# Tuning a minibinder's interface with TusE

The target was the sulfurtransferase TusE: MLIFEGKEIETDTEGYLKESSQWSEPLAVVIAENEGISLSPEHWEVVRFVRDFYLEFNTSPAIRMLVKAMANKFGEEKGNSRYLYRLFPKGPAKQATKIAGLPKPVKCI

The starting minibinder was: SFSLSWEELFRLIDEYEEEALRLVAESDEDEDEEDEEEDKEVTRRFFEIVRREVRENKEKGNEEFKEEAIKRIRSFVSIWRGDN

Structure prediction before any mutation:
Amino acid sequence: MLIFEGKEIETDTEGYLKESSQWSEPLAVVIAENEGISLSPEHWEVVRFVRDFYLEFNTSPAIRMLVKAMANKFGEEKGNSRYLYRLFPKGPAKQATKIAGLPKPVKCI
Amino acid sequence: SFSLSWEELFRLIDEYEEEALRLVAESDEDEDEEDEEEDKEVTRRFFEIVRREVRENKEKGNEEFKEEAIKRIRSFVSIWRGDN
């Protein structure tokens, strides 16, 4: 659960939105702040990429998949683990997906 | 390479899933067993979603969806091949 504009927004225990329809760009800023991230243009590029990925494939990418998809679109300068972990230190696939307001990537837990 | 039956489309989906899982396992990225398993789980989820949508569109008689399904599958597999 998080607080946005005086309202309680439901999240799971890891901070993923329960209702992706509640997402907005101002809400994404709040989610990012809870992750310790101030969203820069470079962060937004990845967040929007992950939202576009979800629109196309109806699932969120895992980390190796995100790296390859980013490299395919933006080149290896942005499609590598070092770049992505600099922007999202706790895990680019997880943090970018969470900030994008999308369901947690498929995993056993 | 011409009009596909719905049954032929399901068979094609199975073949692409096998190829996608093989490409995930053959990746030369730093091998972390958890990361590889995450990629496989996302891959399986993607193909399960595609199968569900194909079944729903078959019931509706929406033949146009066959091309959309093939397009999505090819796009997904191309992530690992690097061709866009």

All structures and binding outcomes described here were computed, and none was measured.

## The central contacts of helices 2 and 3

The variant D39E/S75R/W80L/N84Q was predicted to boost binding and became the incumbent, the design on which further mutations were made. In binder helix 2, Asp39 had formed a salt bridge with target Arg64, while the longer Glu39 bridged both target Arg64 and Lys68. In helix 3, Arg75 replaced serine's hydrogen bond to target Glu56 with a salt bridge. Leu80 covered less than tryptophan but stayed against target Met65, and terminal Gln84 only grazed target Asn72. Better charge pairing plausibly helped, though no mutation was tested alone.

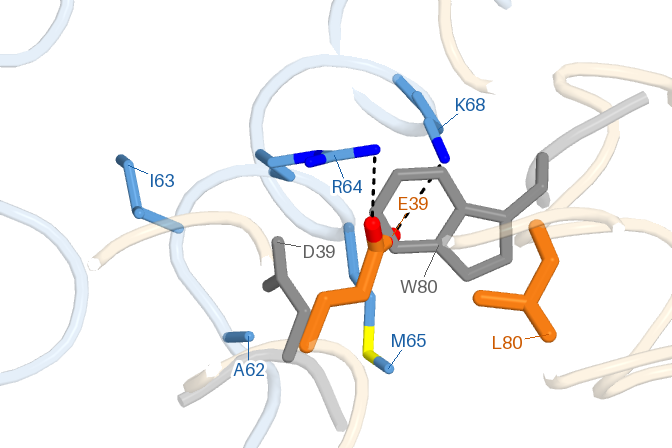
D39E and W80L near target Arg64, Met65 and Lys68, with old side chains gray, new ones orange and target residues blue. Each close-up shows one of several predicted models, with close polar atoms joined by dashes; the text goes by what most predictions agree on, which may be fewer bonds.

With E37D/E41S/F46K/R72Y, computed binding went down sharply. Binder Phe46 had rested against target Phe57. Lys46 instead hydrogen-bonded to that residue's backbone, as did Tyr72, and the binder shifted position. Ser41 nearly lost contact with target Cys108, while position 37 stayed off the interface. Trading an aromatic contact for a charged side chain may have contributed.

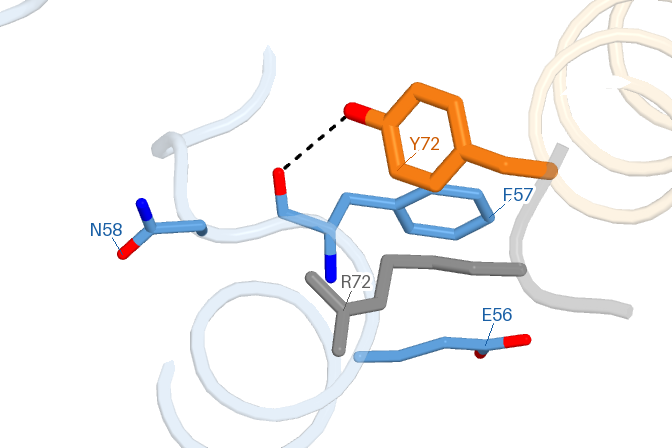
R72Y beside target Glu56, Phe57 and Asn58.

E31D/E41M/V42T left computed binding about level and was not kept. Binder Asp31 gained a salt bridge to target Arg64, and Met41 preserved the contact with target Cys108. Thr42 still met target Met65 but lost valine's contact with target Ala62, so gains and losses may have cancelled.

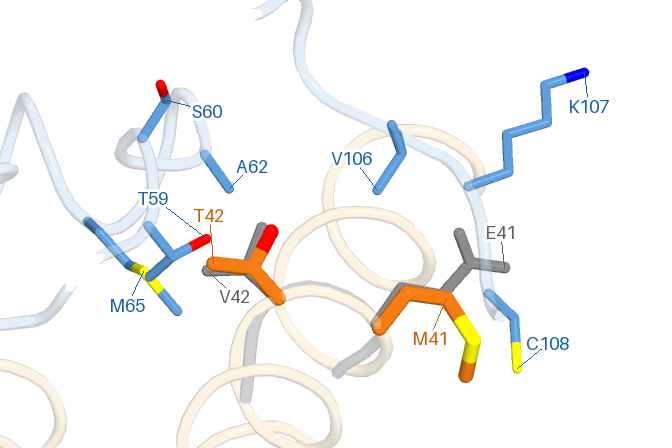
V42T and E41M near target Ala62, Met65 and Cys108.

D35W/V42W/R75F/D83Y underperformed badly in silico. The binder could not be placed reliably, so its new contacts were unknown. Tryptophan may have been too bulky where Val42 had fitted against target Ala62 and Met65, and phenylalanine could not reproduce Arg75's salt bridge to target Glu56.

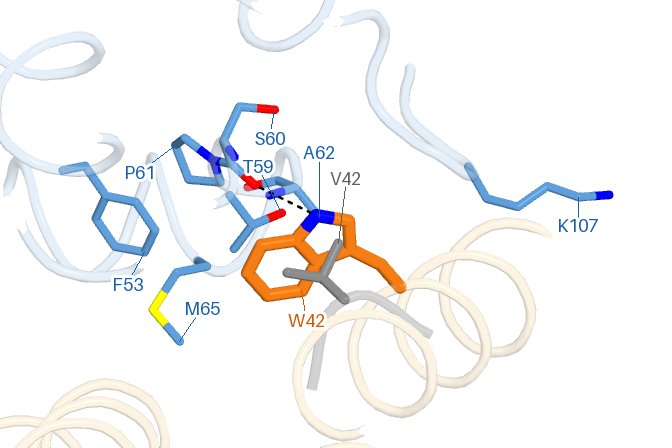
V42W among target Pro61, Ala62 and Met65.

## The acidic loop and the start of helix 2

D30I/D35R/E36L/E38L was predicted to impair binding severely. Binder Arg35 hydrogen-bonded to target Tyr85 and Leu38 met target Val106, but Ile30 and Leu36 found no stable partner. Target Arg64 lost its contact with position 36 and its salt bridge to Glu39. Removing so much negative charge while adding an arginine probably suited this basic patch poorly.

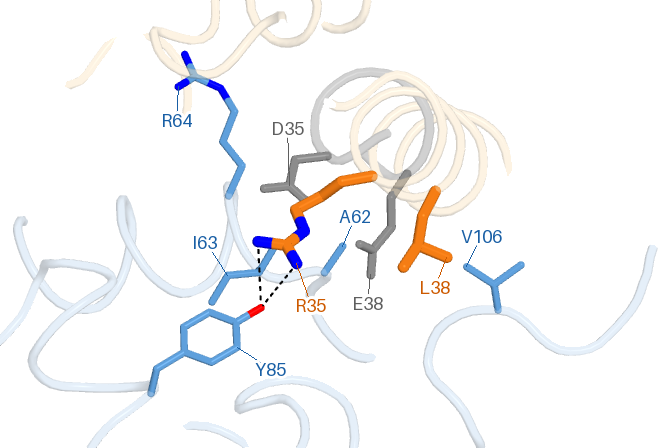
D35R and E38L near target Ile63, Arg64, Tyr85 and Val106.

With D32G/D35A/E38A, the modelled interface improved, and this variant became the incumbent. Binder Ala35 kept aspartate's contact with target Arg64 but not with target Ile63. Position 38 switched from target Ala62 to target Lys107 and Ile109, and position 32 remained unengaged. Loop residue Glu29 now lay against target Arg64 and Lys68, and Glu31 also reached that arginine. Smaller side chains may have let this region settle closer.

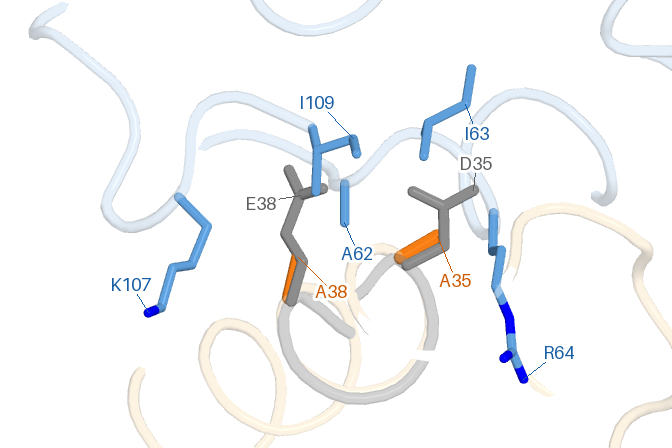
E38A and D35A near target Arg64, Lys107 and Ile109.

## The loop, helix 3 and the tail

E29D/R45Y/G82H made little difference in silico, so the incumbent stayed. Binder Asp29 formed a salt bridge with target Arg64 but left target Lys68. Tyr45 made firmer contact with target Thr59 and Val106, and His82 reached target Ala71 and Asn72. These peripheral gains were perhaps offset by Phe76 parting from target Phe53.

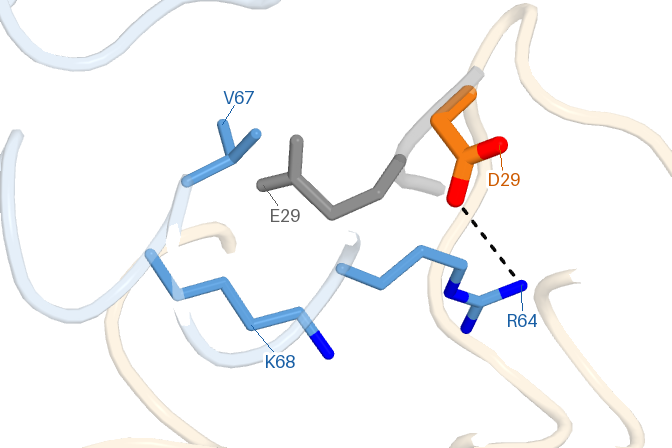
E29D beside target Arg64, Val67 and Lys68.

V24Y/E34K/L80E/D83E was predicted to diminish binding greatly. Binder Tyr24 lost valine's backbone hydrogen bond to target Arg64, Lys34 drew away from target Ile109, and Glu83 remained marginal. Glu80 gave up leucine's contact with target Met65, whose nonpolar side chain was probably a poor neighbour for a carboxylate.

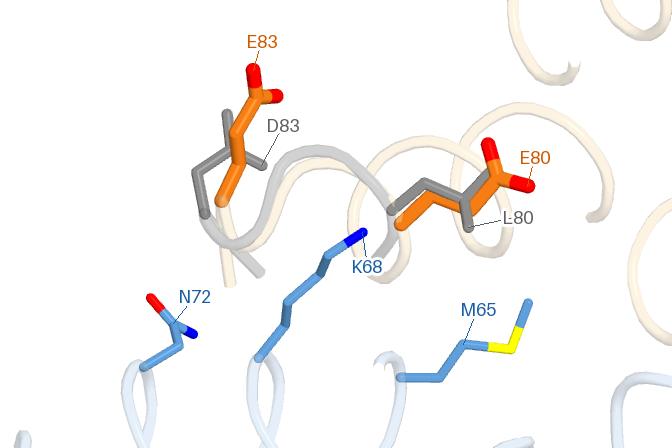
L80E and D83E near target Met65, Lys68 and Asn72.

Under S27D/E31F/F76T, the modelled interface deteriorated markedly. Binder Phe76 had nestled among target Phe53, Phe57 and Met65, whereas the small, polar Thr76 merely brushed the latter two. That loss may have outweighed Asp27's new salt bridge to target Lys68 and Phe31's contacts with target Ile63 and Ser81.

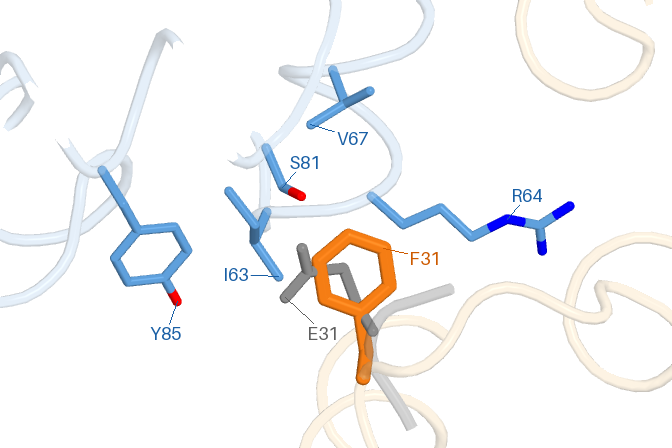
E31F near target Ile63, Arg64 and Ser81.

Computed binding went down with G32K/E36K/R72Q/I79R. Binder Arg79 gained a salt bridge to target Glu56 but lost isoleucine's contact with target Phe53. Lys36 could not keep glutamate's salt bridge to target Arg64, Gln72 retained the hydrogen bond to target Glu56's backbone, and Lys32 found no partner. Charge reversal and lost nonpolar packing were both plausible costs.

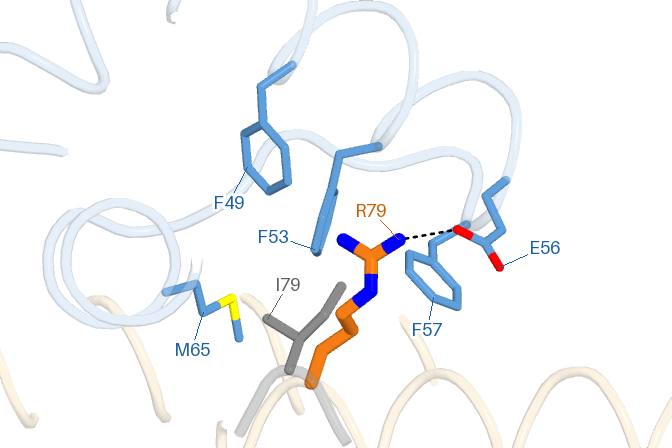
I79R beside target Phe53, Glu56 and Phe57.

## The acids facing target Arg64 and Lys68

S27E/E39D/E53D strongly underperformed the incumbent in silico. Binder Asp39 hydrogen-bonded to the target backbone in place of glutamate's salt bridges to target Arg64 and Lys68, and Asp53 lost the hydrogen bond to target Asn58. Glu27 did pair with target Lys68, but Glu29 lost its contacts there. Preserving charge while shortening the side chains had not preserved their interactions.

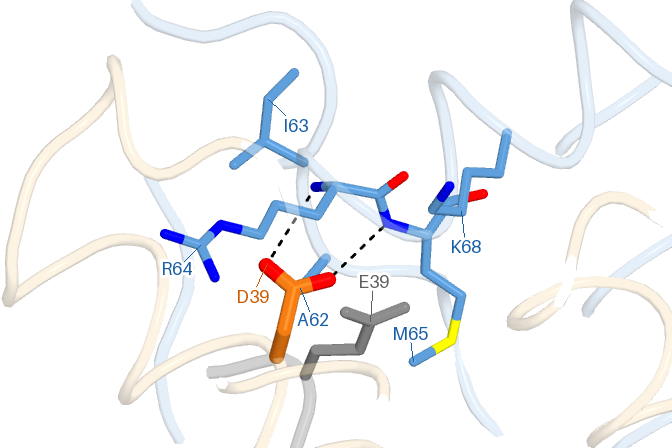
E39D near target Ala62, Arg64, Met65 and Lys68.

E31D/E39R/G82M/D83E was predicted to impair binding heavily. Binder Arg39 stayed against target Arg64 and Met65 without the former salt bridges, probably introducing repulsion. Asp31 lost the hydrogen bond to target Ser81, and Glu83 had no lasting contact. Met82's new packing against target Lys68 and Asn72 did not rescue the variant.

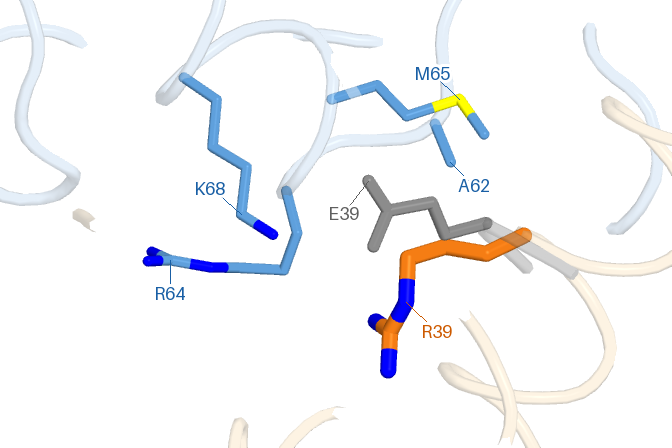
E39R facing target Arg64, Met65 and Lys68.

## Around target Phe57 and the interface rim

For E34W/E36Q/R72H/D83S, computed binding fell steeply. Neutral Gln36 lost the salt bridge to target Arg64, and His72 lost arginine's hydrogen bond to target Glu56's backbone, only skimming that residue and target Phe57. Either loss could have mattered, while binder positions 34 and 83 kept their previous partners.

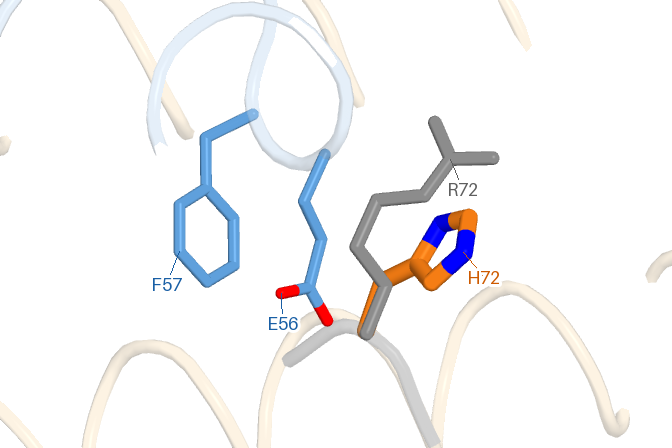
R72H beside target Glu56 and Phe57.

The modelled interface deteriorated with E41D/F46Y/F76Y/Q84L. The contacts did not explain this: both binder tyrosines kept the phenylalanines' partners, Asp41 gained a salt bridge to target Lys107, and Leu84's backbone hydrogen-bonded to target Asn72. One possible cost was placing hydroxyl groups in a nonpolar patch.

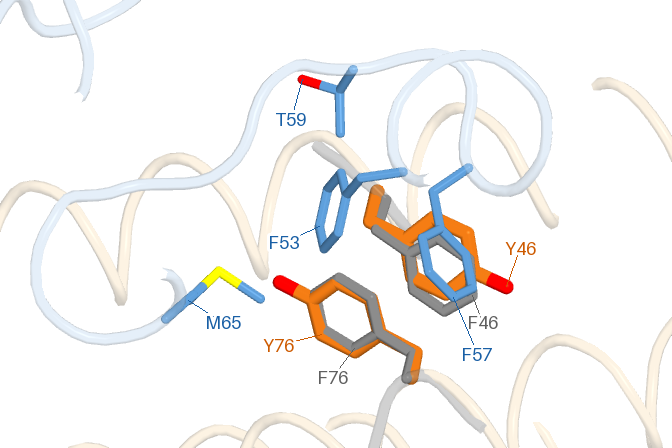
F76Y and F46Y near target Phe53, Phe57 and Met65.

E31N/F46I/G82V/Q84S roughly matched the incumbent in silico and was not carried forward. Binder Asn31 reproduced glutamate's contacts with target Arg64 and Ser81. Ile46 kept target Phe57 and added target Phe53 and Thr59, suggesting that a nonpolar side chain could serve here without a ring. In the tail, Val82 met target Lys68 and Ser84 made no stable contact.

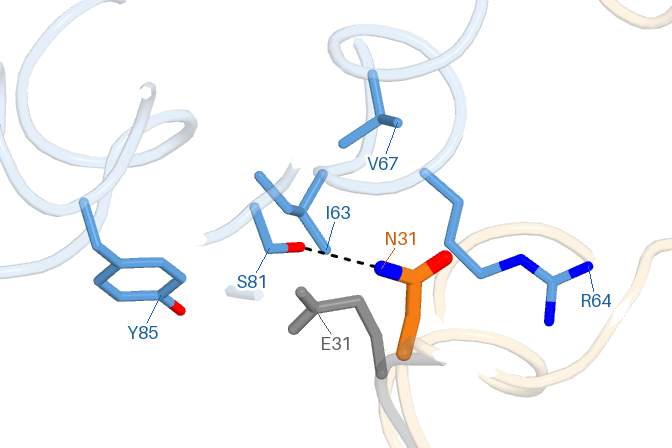
E31N near target Arg64 and Ser81.

## Across the target's basic and nonpolar patches

E39D/R72V/F76I/I79M was predicted to diminish binding substantially. Binder Asp39 again exchanged salt bridges for hydrogen bonds to the target backbone. Val72 lost hold of target Glu56, and Ile76 no longer reached target Phe53. Met79 extended to target Ala69 and Asn72, apparently too little compensation.

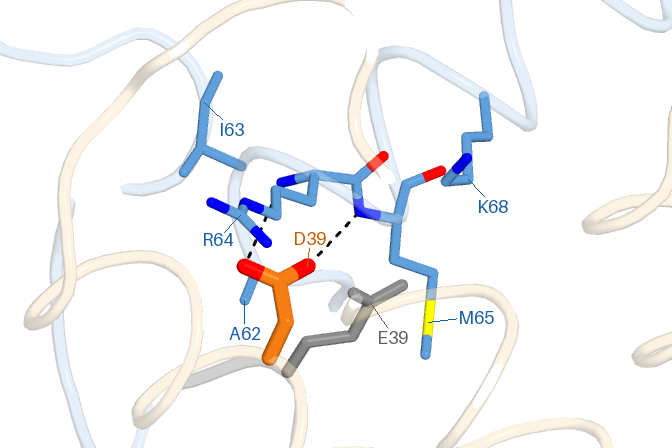
E39D beside target Arg64, Met65 and Lys68.

With E29G/E31G/E39A/D83E, computed binding was essentially unchanged, and the incumbent remained. The glycines shed most of their positions' contacts, and binder Ala39 touched target Arg64 with no salt bridges. Meanwhile Asp30 hydrogen-bonded to target Ser81, and Glu83's backbone to target Asn72. Glu39's salt bridges thus appeared dispensable in this setting, perhaps because a more flexible loop compensated.

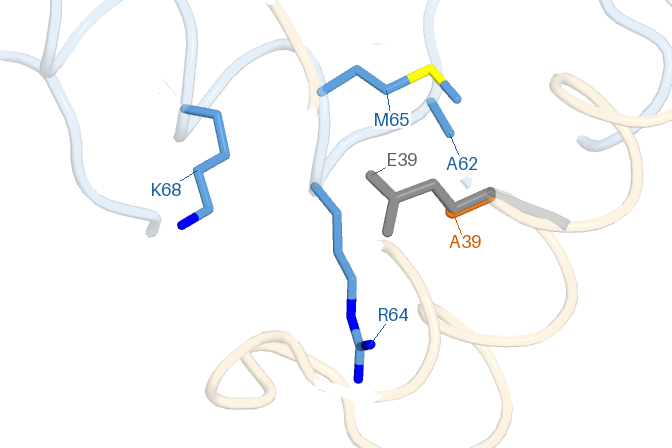
E39A near target Arg64, Met65 and Lys68.

E29W/I49M/R72N underperformed in silico. Binder Trp29 left target Arg64 to lie along target Val67, Lys68 and Ala71, while Met49 kept the contact with target Asn58. Asn72 lost arginine's packing and hydrogen bond with target Glu56, making positions 29 and 72 the likelier causes.

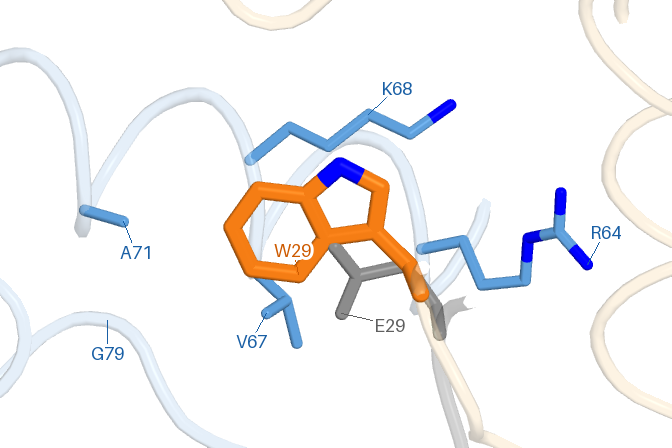
E29W near target Arg64, Val67, Lys68 and Ala71.

E39K/T43V/I79V sent computed binding far down. Both binder valines kept their predecessors' contacts, but Lys39 lost the salt bridges to target Arg64 and Lys68, and Val24 and Ser27 lost their hydrogen bonds to that arginine. Since a variant with Ala39 had been tolerated, repulsion seemed a better explanation than missing salt bridges alone.

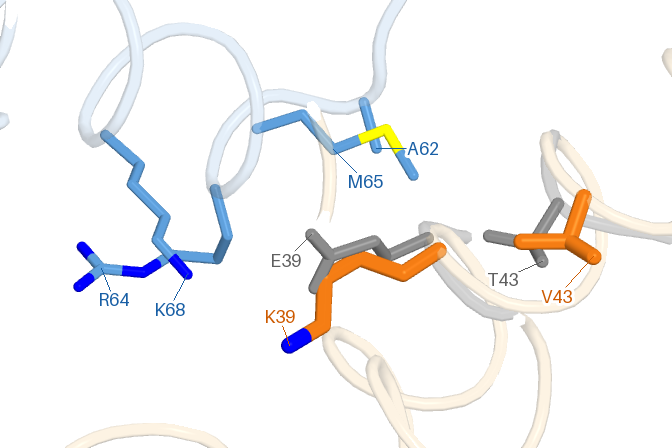
E39K and T43V near target Arg64, Met65 and Lys68.

## The whole interface

The best design in silico combined D39E/S75R/W80L/N84Q with D32G/D35A/E38A: SFSLSWEELFRLIDEYEEEALRLVAESDEDEGEEAEEAEKEVTRRFFEIVRREVRENKEKGNEEFKEEAIKRIRRFVSILRGDQ

Its interface was modelled with confidence, and it was predicted to bind better than the starting design.

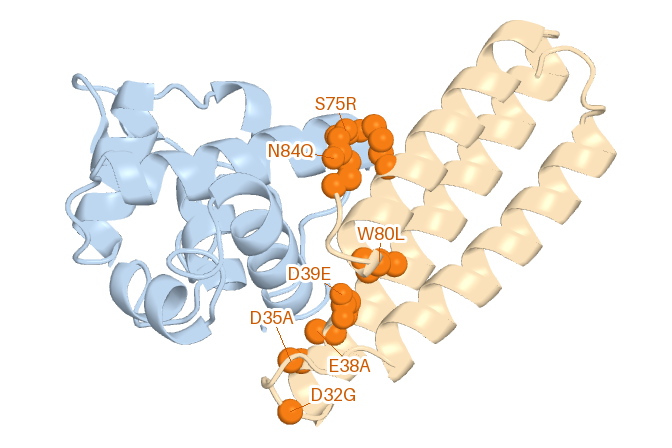
The final complex, with the target pale blue, the binder pale orange and side chains that differ from the start as orange spheres.

Because mutations came in groups, the preferences at individual positions remained inferences. Against target Phe53, Phe57 and Met65, the predictions favored a nonpolar binder surface of Val42, Phe76, Ile79 and Leu80, with phenylalanine or isoleucine at 46. Beside it, they favored Arg72 and Arg75 engaging target Glu56.

Around target Arg64 and Lys68, the predictions favored an acidic binder surface including Glu36 and Glu39, with small residues at 35 and 38. Alanine at 39 was tolerated in one combination, and position 31 and the tail accepted several substitutions. The predictions argued against positive charge at 36 or 39, a return to aspartate at 39, great bulk at 35 and 42, replacing Arg72 or Phe76, and putting charged side chains at 46, 79 or 80.